Target, a YggL family protein from unclassified Caballeronia: MAKNYNRRQRKKLHLGEFQELVFRARAQLVQALDAEQIDILIDTFLEECVEANGMLVCGGINEDGLAFCVQSERLRGSATDSQREIMRQWLEGRPEFIDIEISALMDGWYGYPDD

Starting nanobody (both chains are numbered sequentially): EVQLVESGGGLVQPGGSLRLSCVGSGRISRSNSLGWYRQAPGQEPEFLARIYVGNFQYYADSVKGRFTISRDLAKSTVYLQMDYLKPEDTAVYYCNAASRGRRDEAWGQGTQVTVSS

The two are predicted to dock like this:
Amino acid sequence: MAKNYNRRQRKKLHLGEFQELVFRARAQLVQALDAEQIDILIDTFLEECVEANGMLVCGGINEDGLAFCVQSERLRGSATDSQREIMRQWLEGRPEFIDIEISALMDGWYGYPDD
Amino acid sequence: EVQLVESGGGLVQPGGSLRLSCVGSGRISRSNSLGWYRQAPGQEPEFLARIYVGNFQYYADSVKGRFTISRDLAKSTVYLQMDYLKPEDTAVYYCNAASRGRRDEAWGQGTQVTVSS
């Protein structure tokens, strides 16, 4: 990496050992759910899948499905392939979702290799 | 323990925009979700939008594409940006904060939004 950057510069620029990786996830709802059902589903998702496994998510859900970006809850941390697998298994294990897509890890600051 | 105060309501013409704010006293936990509801006279309360931990969001179909929920945790504030307002959006708008599973909830006293030609 950065033969032209010292450690302080790499930390400030999020390079090398300070890279922060994320991934994207999406899924469709098998059928429409009312607002209460969605709220319960989101609470369960956040508790069991996201928070229990050191993730943070940004994105949303509507009647058509959900789409979101996943990052580490740790400051300056990276999402991991283990977290990608946890996300996939949780979504696949729920009856509400179909057409689940989990991206490869990508640089959260600079890279978007799988648009 | 959390107290919520809405502001930003008022009179606006159809097609206009308003931004509602809801300020919480004390520190709003990352585990709380924050939402907006509205109620017109003689009608049941209507869910509009909710923002969850990590900025995960849910919108009712009736406002999708026109309303945007957001928050600023440093200011203990949640916002509702309302665009392309219609007369049917006329209501009192309420902010809500809820713990996981809604065991603890707080409601604001509401702010009036009137969309009138």
């Amino acid at each position: 990496m950065a033969k032209n950057y010292n450690r302080r510069q790499r930390k400030k620029l999020h390079l090398g050992e300070f890279q922060e990786l994320v991934f994207r996830a999406r899924a469709q709802l098998v059928q429409a759910l009312d607002a209460e059902q969605i709220d319960i589903l989101i609470d369960t998702f956040l508790e069991e899948c996201v928070e229990a496994n050191g993730m943070l998510v940004c994105g949303g859900i509507n009647e058509d499905g959900l789409a979101f970006c996943v990052q580490s809850e740790r400051l300056r941390g990276s999402a991991t392939d283990s977290q990608r697998e946890i996300m996939r298994q949780w979504l696949e294990g729920r009856p509400e979702f179909i057409d689940i897509e989990i991206s490869a890890l990508m640089d959260g600051w600079y890279g978007y290799p799988d648009d | 323990e959390v107290q919520l105060v809405e502001s930003g309501g008022g009179l606006v013409q159809p097609g206009g925009s308003l931004r509602l704010s809801c300020v919480g006293s004390g520190r709003i936990s990352r585990s709380n979700s924050l939402g907006w509801y509205r109620q017109a006279p003689g009608q049941e309360p209507e869910f509009l939008a909710r923002i969850y931990v990590g900025n995960f969001q849910y919108y009712a179909d009736s406002v999708k594409g026109r309303f945007t929920i957001s928050r600023d945790l440093a200011k203990s504030t949640v916002y509702l940006q309302m665009d392309y307002l219609k007369p049917e959006d006329t209501a009192v708008y309420y902010c809500n904060a809820a713990s996981r599973g809604r065991r603890d909830e707080a409601w604001g006293q509401g702010t009036q939004v009137t969309v009138s030609s």

All structures and binding effects described here were computed, and none was measured.

## Mutant 1: Y52F

The predicted effect of Y52F, in CDR2, was strongly negative, and the starting nanobody remained the working design. Tyr52 had hydrogen-bonded to the target's Asp39 and rested against Ile42 and Leu46 of the same helix. Phenylalanine touched Asp39 and Ile42 but could not make that bond. The binder's Gln57 also lost its backbone bond to target Gly59, and Tyr58 lost touch with Ile42, so the hydroxyl may help position the whole loop.

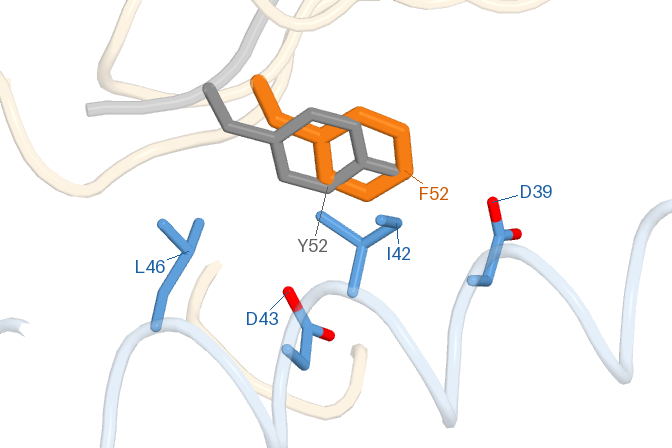
Y52F beside target Asp39, Ile42, Asp43 and Leu46, with the old side chain in gray, the new one in orange and target residues in blue. Dashes in these pictures mark polar contacts in a single prediction; only those that persist from model to model count as bonds in the text.

## Mutant 2: Q57L

The CDR2 swap Q57L was computed to be favorable and entered the working design. Both glutamine and leucine formed backbone hydrogen bonds with the target's Gly59 and Ile61, much as neighboring strands pair. Leucine may suit that extended shape, but the unchanged contacts do not explain the gain.

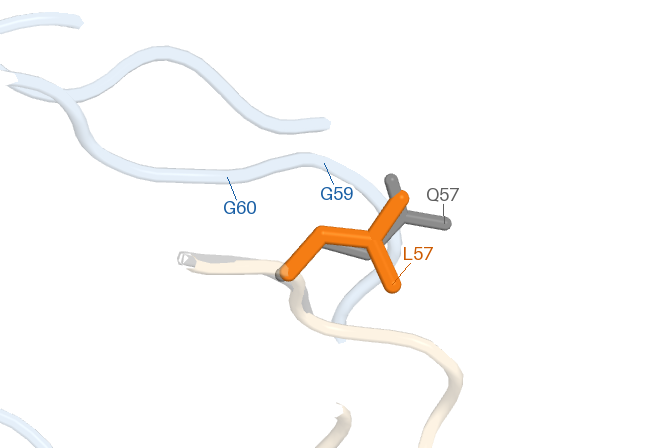
Q57L near target Gly59 and Gly60.

## Mutant 3: F56M

F56M, also in CDR2, had a negative predicted effect and was dropped. Phe56 had nestled between a target helix (Ile42, Phe45) and the adjoining sheet region (Val57, Gly59, Gly60, Ile61, Phe68). Methionine reached only Val57, Gly59 and Phe68. Although the binder's Asn55 gained a backbone bond to Gly59, a slim, flexible chain probably filled this hydrophobic pocket less well than a ring.

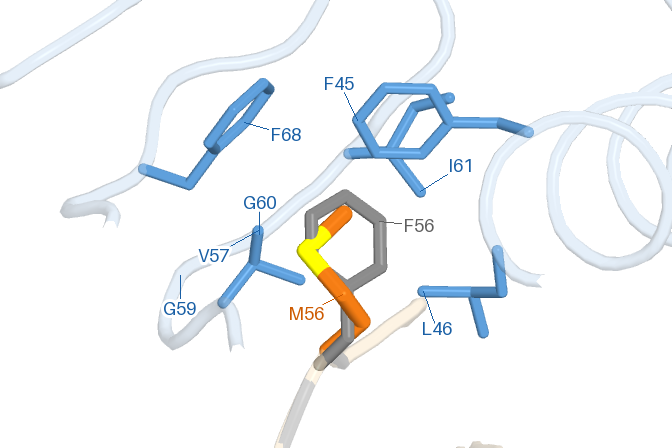
F56M among target Phe45, Val57, Gly59, Ile61 and Phe68.

## Mutant 4: G101F

In CDR3, G101F gave a positive predicted effect and joined Q57L in the working design. Glycine had offered only a backbone hydrogen bond to the target's Asp43. Phenylalanine kept it and laid its ring against Asp43, Thr44 and Glu47, while the binder's Val53 made contact with target Leu46. The gain likely came from covering more of the helix, since even polar side chains have carbon atoms for a ring to rest on.

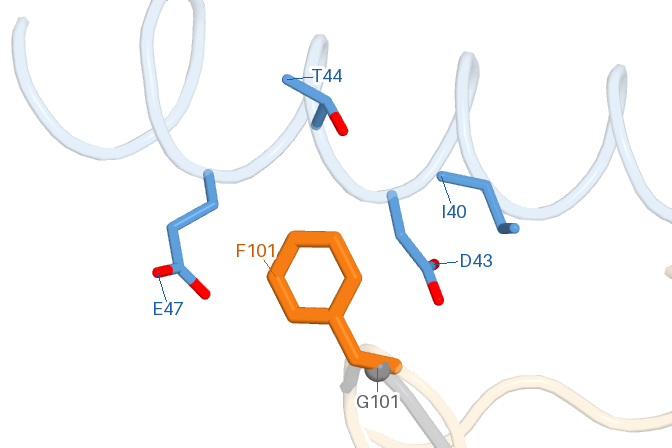
G101F with target Ile40, Asp43, Thr44 and Glu47.

## Mutant 5: G54Q

The computed effect of G54Q in CDR2 was neutral, so glycine stayed. Gly54 had only grazed the target's Val57 and Cys58, whereas glutamine leaned on target Leu56. There seemed to be room for a side chain, but little reward for this one.

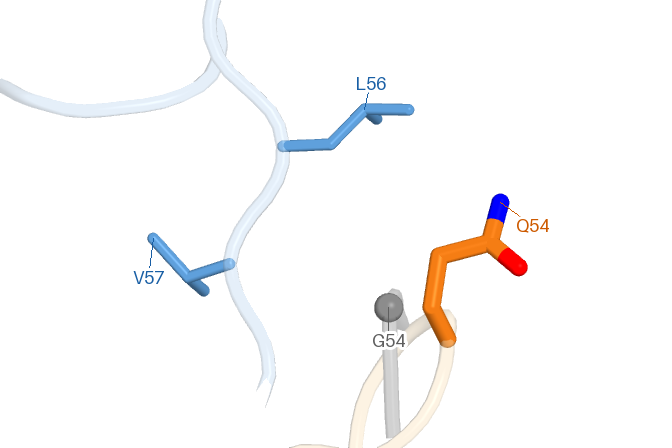
G54Q near target Leu56 and Val57.

## Mutant 6: F56Q

F56Q was computed to be highly unfavorable and was discarded. The mutant could not be placed reliably on the target, so its contacts were unknown. A polar amide was presumably a poor substitute for the ring among the target's Ile42, Phe45 and Phe68.

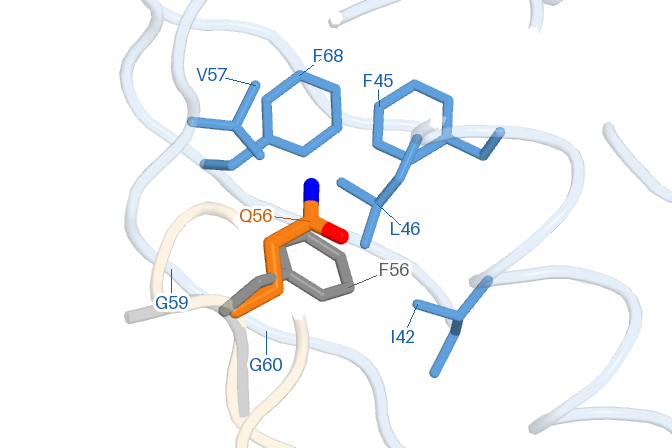
F56Q overlaid on the working design's pose, near target Ile42, Phe45, Val57 and Phe68.

## Mutant 7: Y52N

For Y52N the predicted effect was sharply negative, and tyrosine was retained. No dependable binding arrangement emerged. Asparagine can form hydrogen bonds, but it was probably too short to reach the target's Asp39 while also covering Ile42 and Leu46.

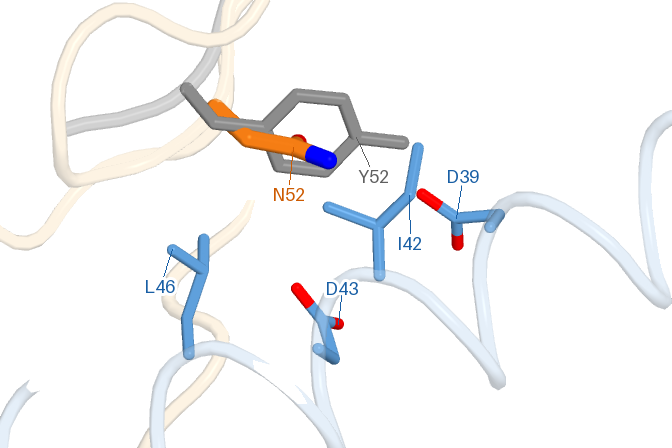
Y52N overlaid on the working design's pose, with target Asp39, Ile42, Asp43 and Leu46.

## Mutant 8: R100Y

The CDR3 swap R100Y was computed to be very unfavorable and was not kept. Arg100 had lain against the target's Asp43 and formed salt bridges with Asp43, Glu47 and Glu51. The mutant's position on the target was uncertain, plausibly because tyrosine offered no positive charge to this acidic stretch of helix.

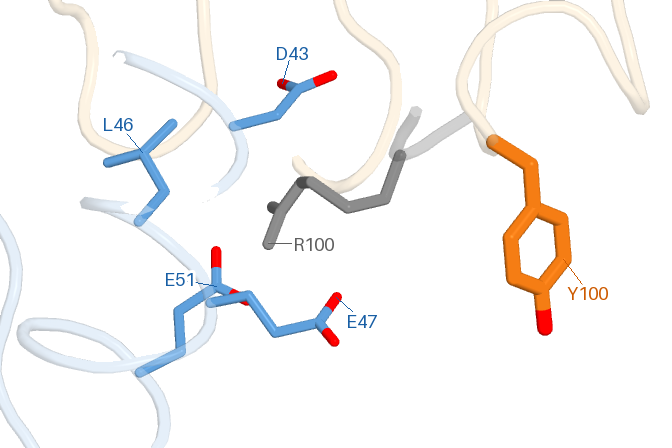
R100Y overlaid on the working design's pose, facing target Asp43, Glu47 and Glu51.

## Mutant 9: R102L

R102L, further along CDR3, had a large negative predicted effect and was set aside. Arginine's salt bridge to the target's Asp39 became a simple touch from leucine. The binder's Val53 and Phe101 lost contact with target Leu46 and Glu47, respectively, while its Tyr52 and Lys64 newly packed against Asp39 and Asn62. Those additions apparently could not make up for the missing charge.

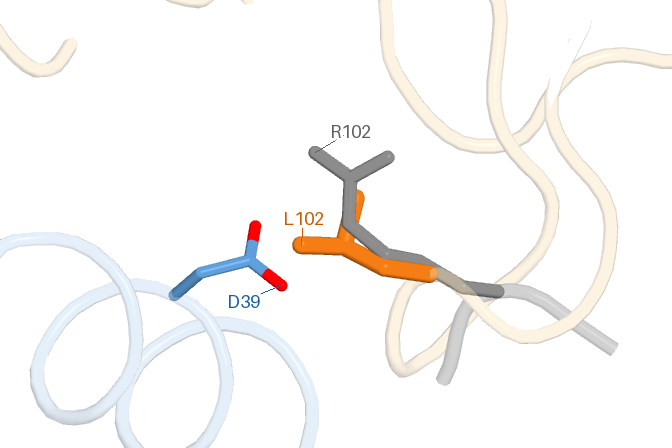
R102L beside target Asp39.

## Mutant 10: F56Y

With F56Y the predicted effect was strongly negative, and the working design kept Phe56. Adding just a hydroxyl left the mutant without a trustworthy docked structure. The target pocket may have had neither space nor a hydrogen-bond partner for a polar group at the ring's tip.

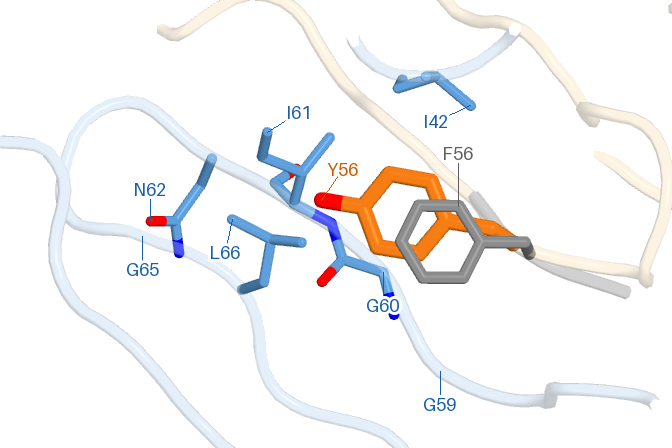
F56Y overlaid on the working design's pose, near target Ile42, Gly60, Ile61, Asn62 and Leu66.

## Mutant 11: F56H

F56H was computed to be deeply unfavorable and went no further. How it would sit on the target was unresolved. Histidine is flat and aromatic but smaller and more polar than phenylalanine, which suggested that a ring alone was not enough beside the target's Phe45 and Phe68.

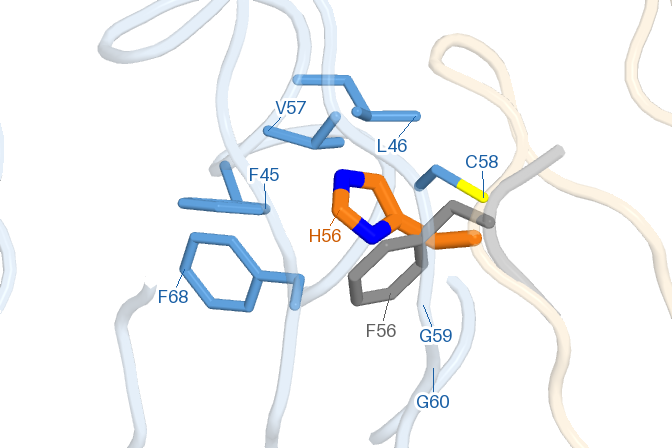
F56H overlaid on the working design's pose, near target Phe45, Val57, Gly59 and Phe68.

## Mutant 12: R102K

R102K made no appreciable predicted difference, and arginine stayed. Lysine only brushed the target's Asp39 and Asp43, without the original salt bridge to Asp39. Set beside the leucine mutant, this implied that a positive charge near these aspartates mattered more than an exact pairing.

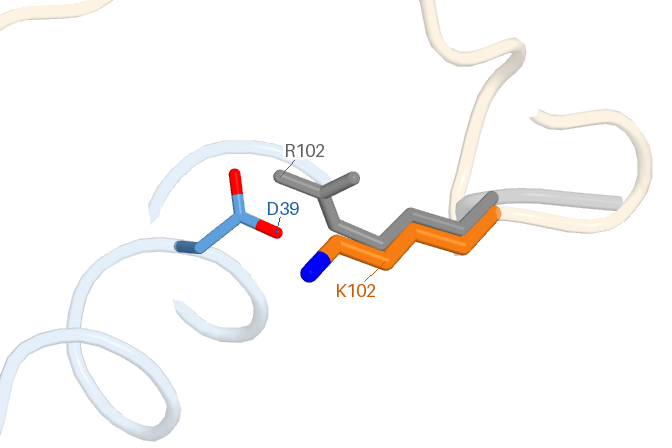
R102K beside target Asp39.

## Mutant 13: Y58I

The predicted effect of Y58I in CDR2 was severely negative, so it was rejected. Tyr58 had spanned the target's helical Ala35, Ile38 and Ile42 and the strand residue Ile61. Isoleucine made only glancing contact with Ile38, Ile42 and Ile61, and the nanobody shifted. Its Phe56 lost contact with Ile61, and its Leu57 lost the backbone bond there. The long ring had probably been bracing the loop.

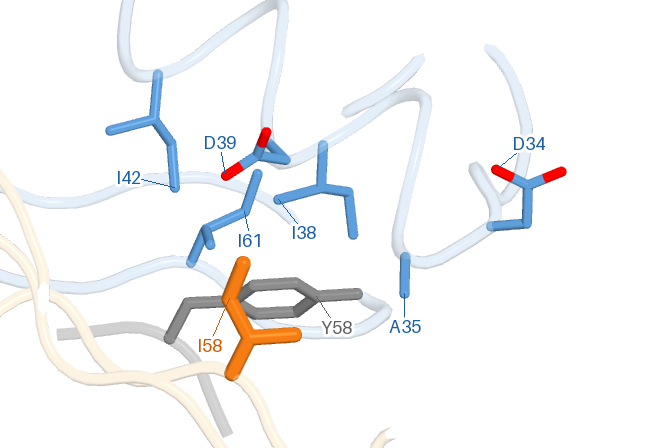
Y58I with target Ala35, Ile38, Ile42 and Ile61.

## Mutant 14: N55H

N55H, in CDR2, was computed to be about neutral and was not adopted. Histidine preserved asparagine's backbone bond to the target's Gly59 and added contact with Cys58. Elsewhere, the binder's Asn32 hydrogen-bonded to target Asp43 and Arg100 packed against Glu47, but Val53 left Leu46. These changes may have offset one another.

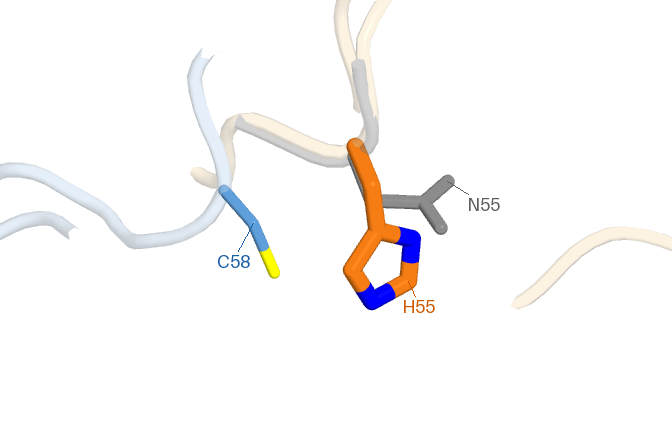
N55H beside target Cys58.

## Mutant 15: F56A

F56A proved highly unfavorable in the computation and was abandoned. No credible complex was obtained. A lone methyl group would leave the target pocket between Ile42, Val57 and Phe68 largely empty, the likely cause of the loss.

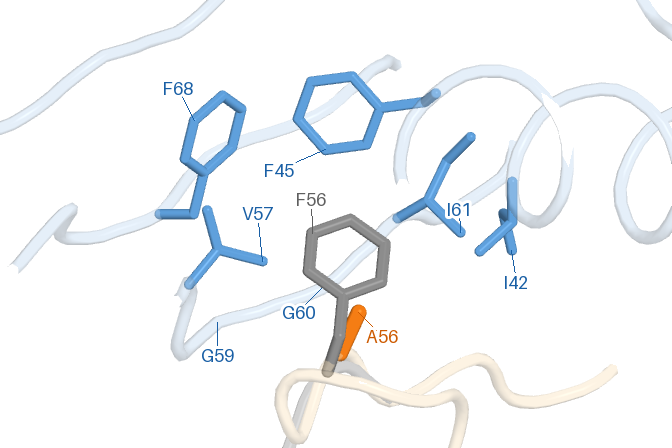
F56A overlaid on the working design's pose, among target Ile42, Phe45, Val57, Ile61 and Phe68.

## Mutant 16: R100I

A strongly negative effect was predicted for R100I, and Arg100 remained. As with tyrosine here, the binding geometry could not be established. Neither an aromatic nor an aliphatic side chain had replaced arginine, pointing to a need for its charge and reach toward the target's Asp43, Glu47 and Glu51.

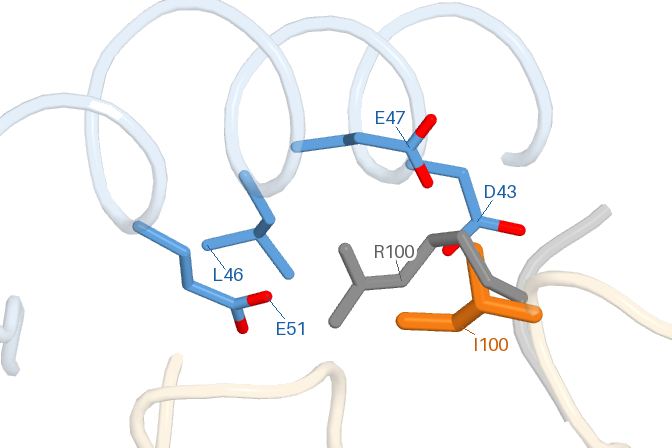
R100I overlaid on the working design's pose, facing target Asp43, Glu47 and Glu51.

## Mutant 17: Y52I

Y52I was computed to be very unfavorable and was left out. The mutant had no well-defined placement. Isoleucine might suit the target's Ile42 and Leu46 chemically, but it lacked tyrosine's length and could not hydrogen-bond to Asp39.

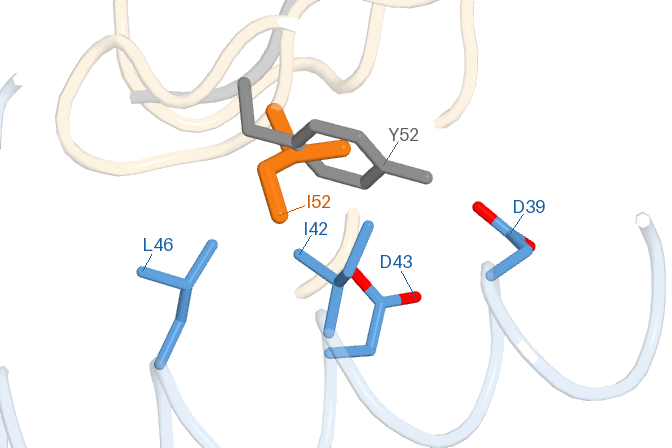
Y52I overlaid on the working design's pose, with target Asp39, Ile42, Asp43 and Leu46.

## Mutant 18: G54Y

For G54Y the predicted effect was negative, and glycine was kept. Where Gly54 had scarcely met the target, tyrosine contacted Leu46, Glu51, Leu56 and Val57 and hydrogen-bonded to Glu51. These additions did not explain the decline. Since glutamine had been tolerated, the bulkier ring may have strained the loop or competed with the binder's Arg100 for target Glu51.

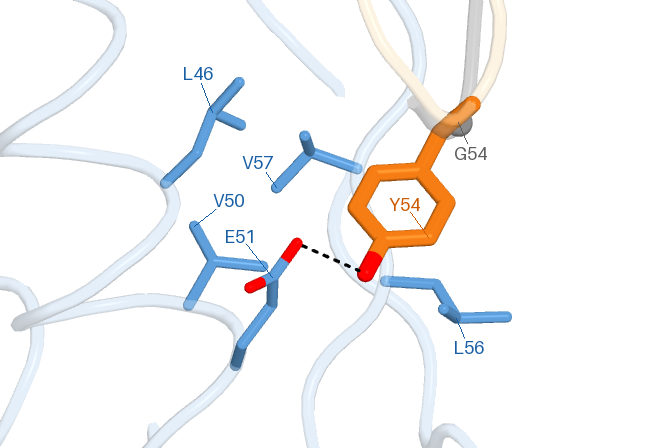
G54Y with target Leu46, Val50, Glu51, Leu56 and Val57.

## Mutant 19: Y52L

Y52L carried a large negative predicted effect, leaving the working design unchanged. Its orientation on the target was unreliable. Like the other swaps here, leucine could not combine a ring over the target's Ile42 and Leu46 with a hydroxyl reaching Asp39, and both were probably needed.

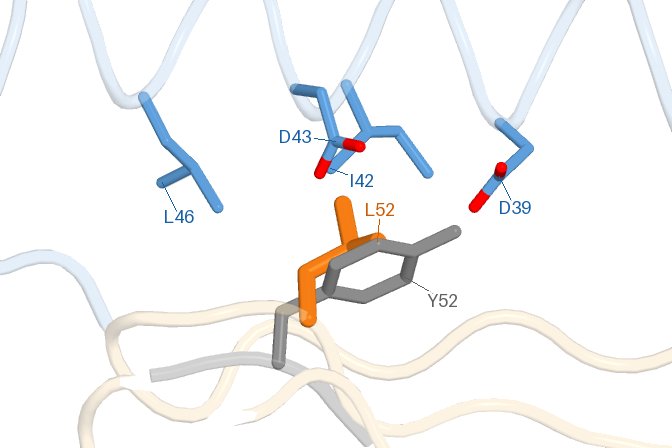
Y52L overlaid on the working design's pose, with target Asp39, Ile42, Asp43 and Leu46.

## The resulting design

The best design overall was Q57L+G101F, computed to be far more favorable than the starting nanobody, with a confidently modelled interface.

Final sequence: EVQLVESGGGLVQPGGSLRLSCVGSGRISRSNSLGWYRQAPGQEPEFLARIYVGNFLYYADSVKGRFTISRDLAKSTVYLQMDYLKPEDTAVYYCNAASRFRRDEAWGQGTQVTVSS

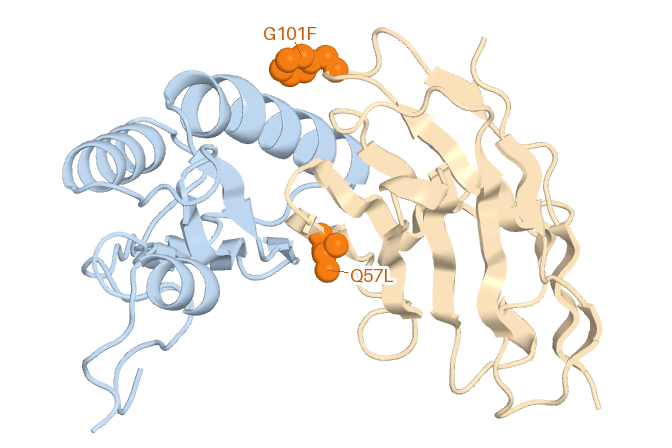
The final complex, with the target in pale blue, the binder in pale orange and the Leu57 and Phe101 side chains as orange spheres.

## What the target wants

The predictions favored a binder whose CDR2 filled the hydrophobic region between the target's helix and sheet. That called for phenylalanine at binder position 56, tyrosine at 58 to span target Ala35, Ile38, Ile42 and Ile61, and tyrosine at 52 to bond with Asp39. Binder position 57 paired its backbone with target Gly59 and Ile61, and leucine was preferred to glutamine there.

Along the acidic helix, the predictions favored arginine at binder position 100 for target Asp43, Glu47 and Glu51, phenylalanine at 101 over Asp43, Thr44 and Glu47, and arginine or lysine at 102 near Asp39.

They argued against smaller or more polar residues at binder position 56, losing the hydroxyl at 52, shortening 58 and removing the charge at 100 or 102. Extra contacts alone were no guide: glutamine at 54 and histidine at 55 brought no predicted gain, and tyrosine at 54 brought a predicted loss.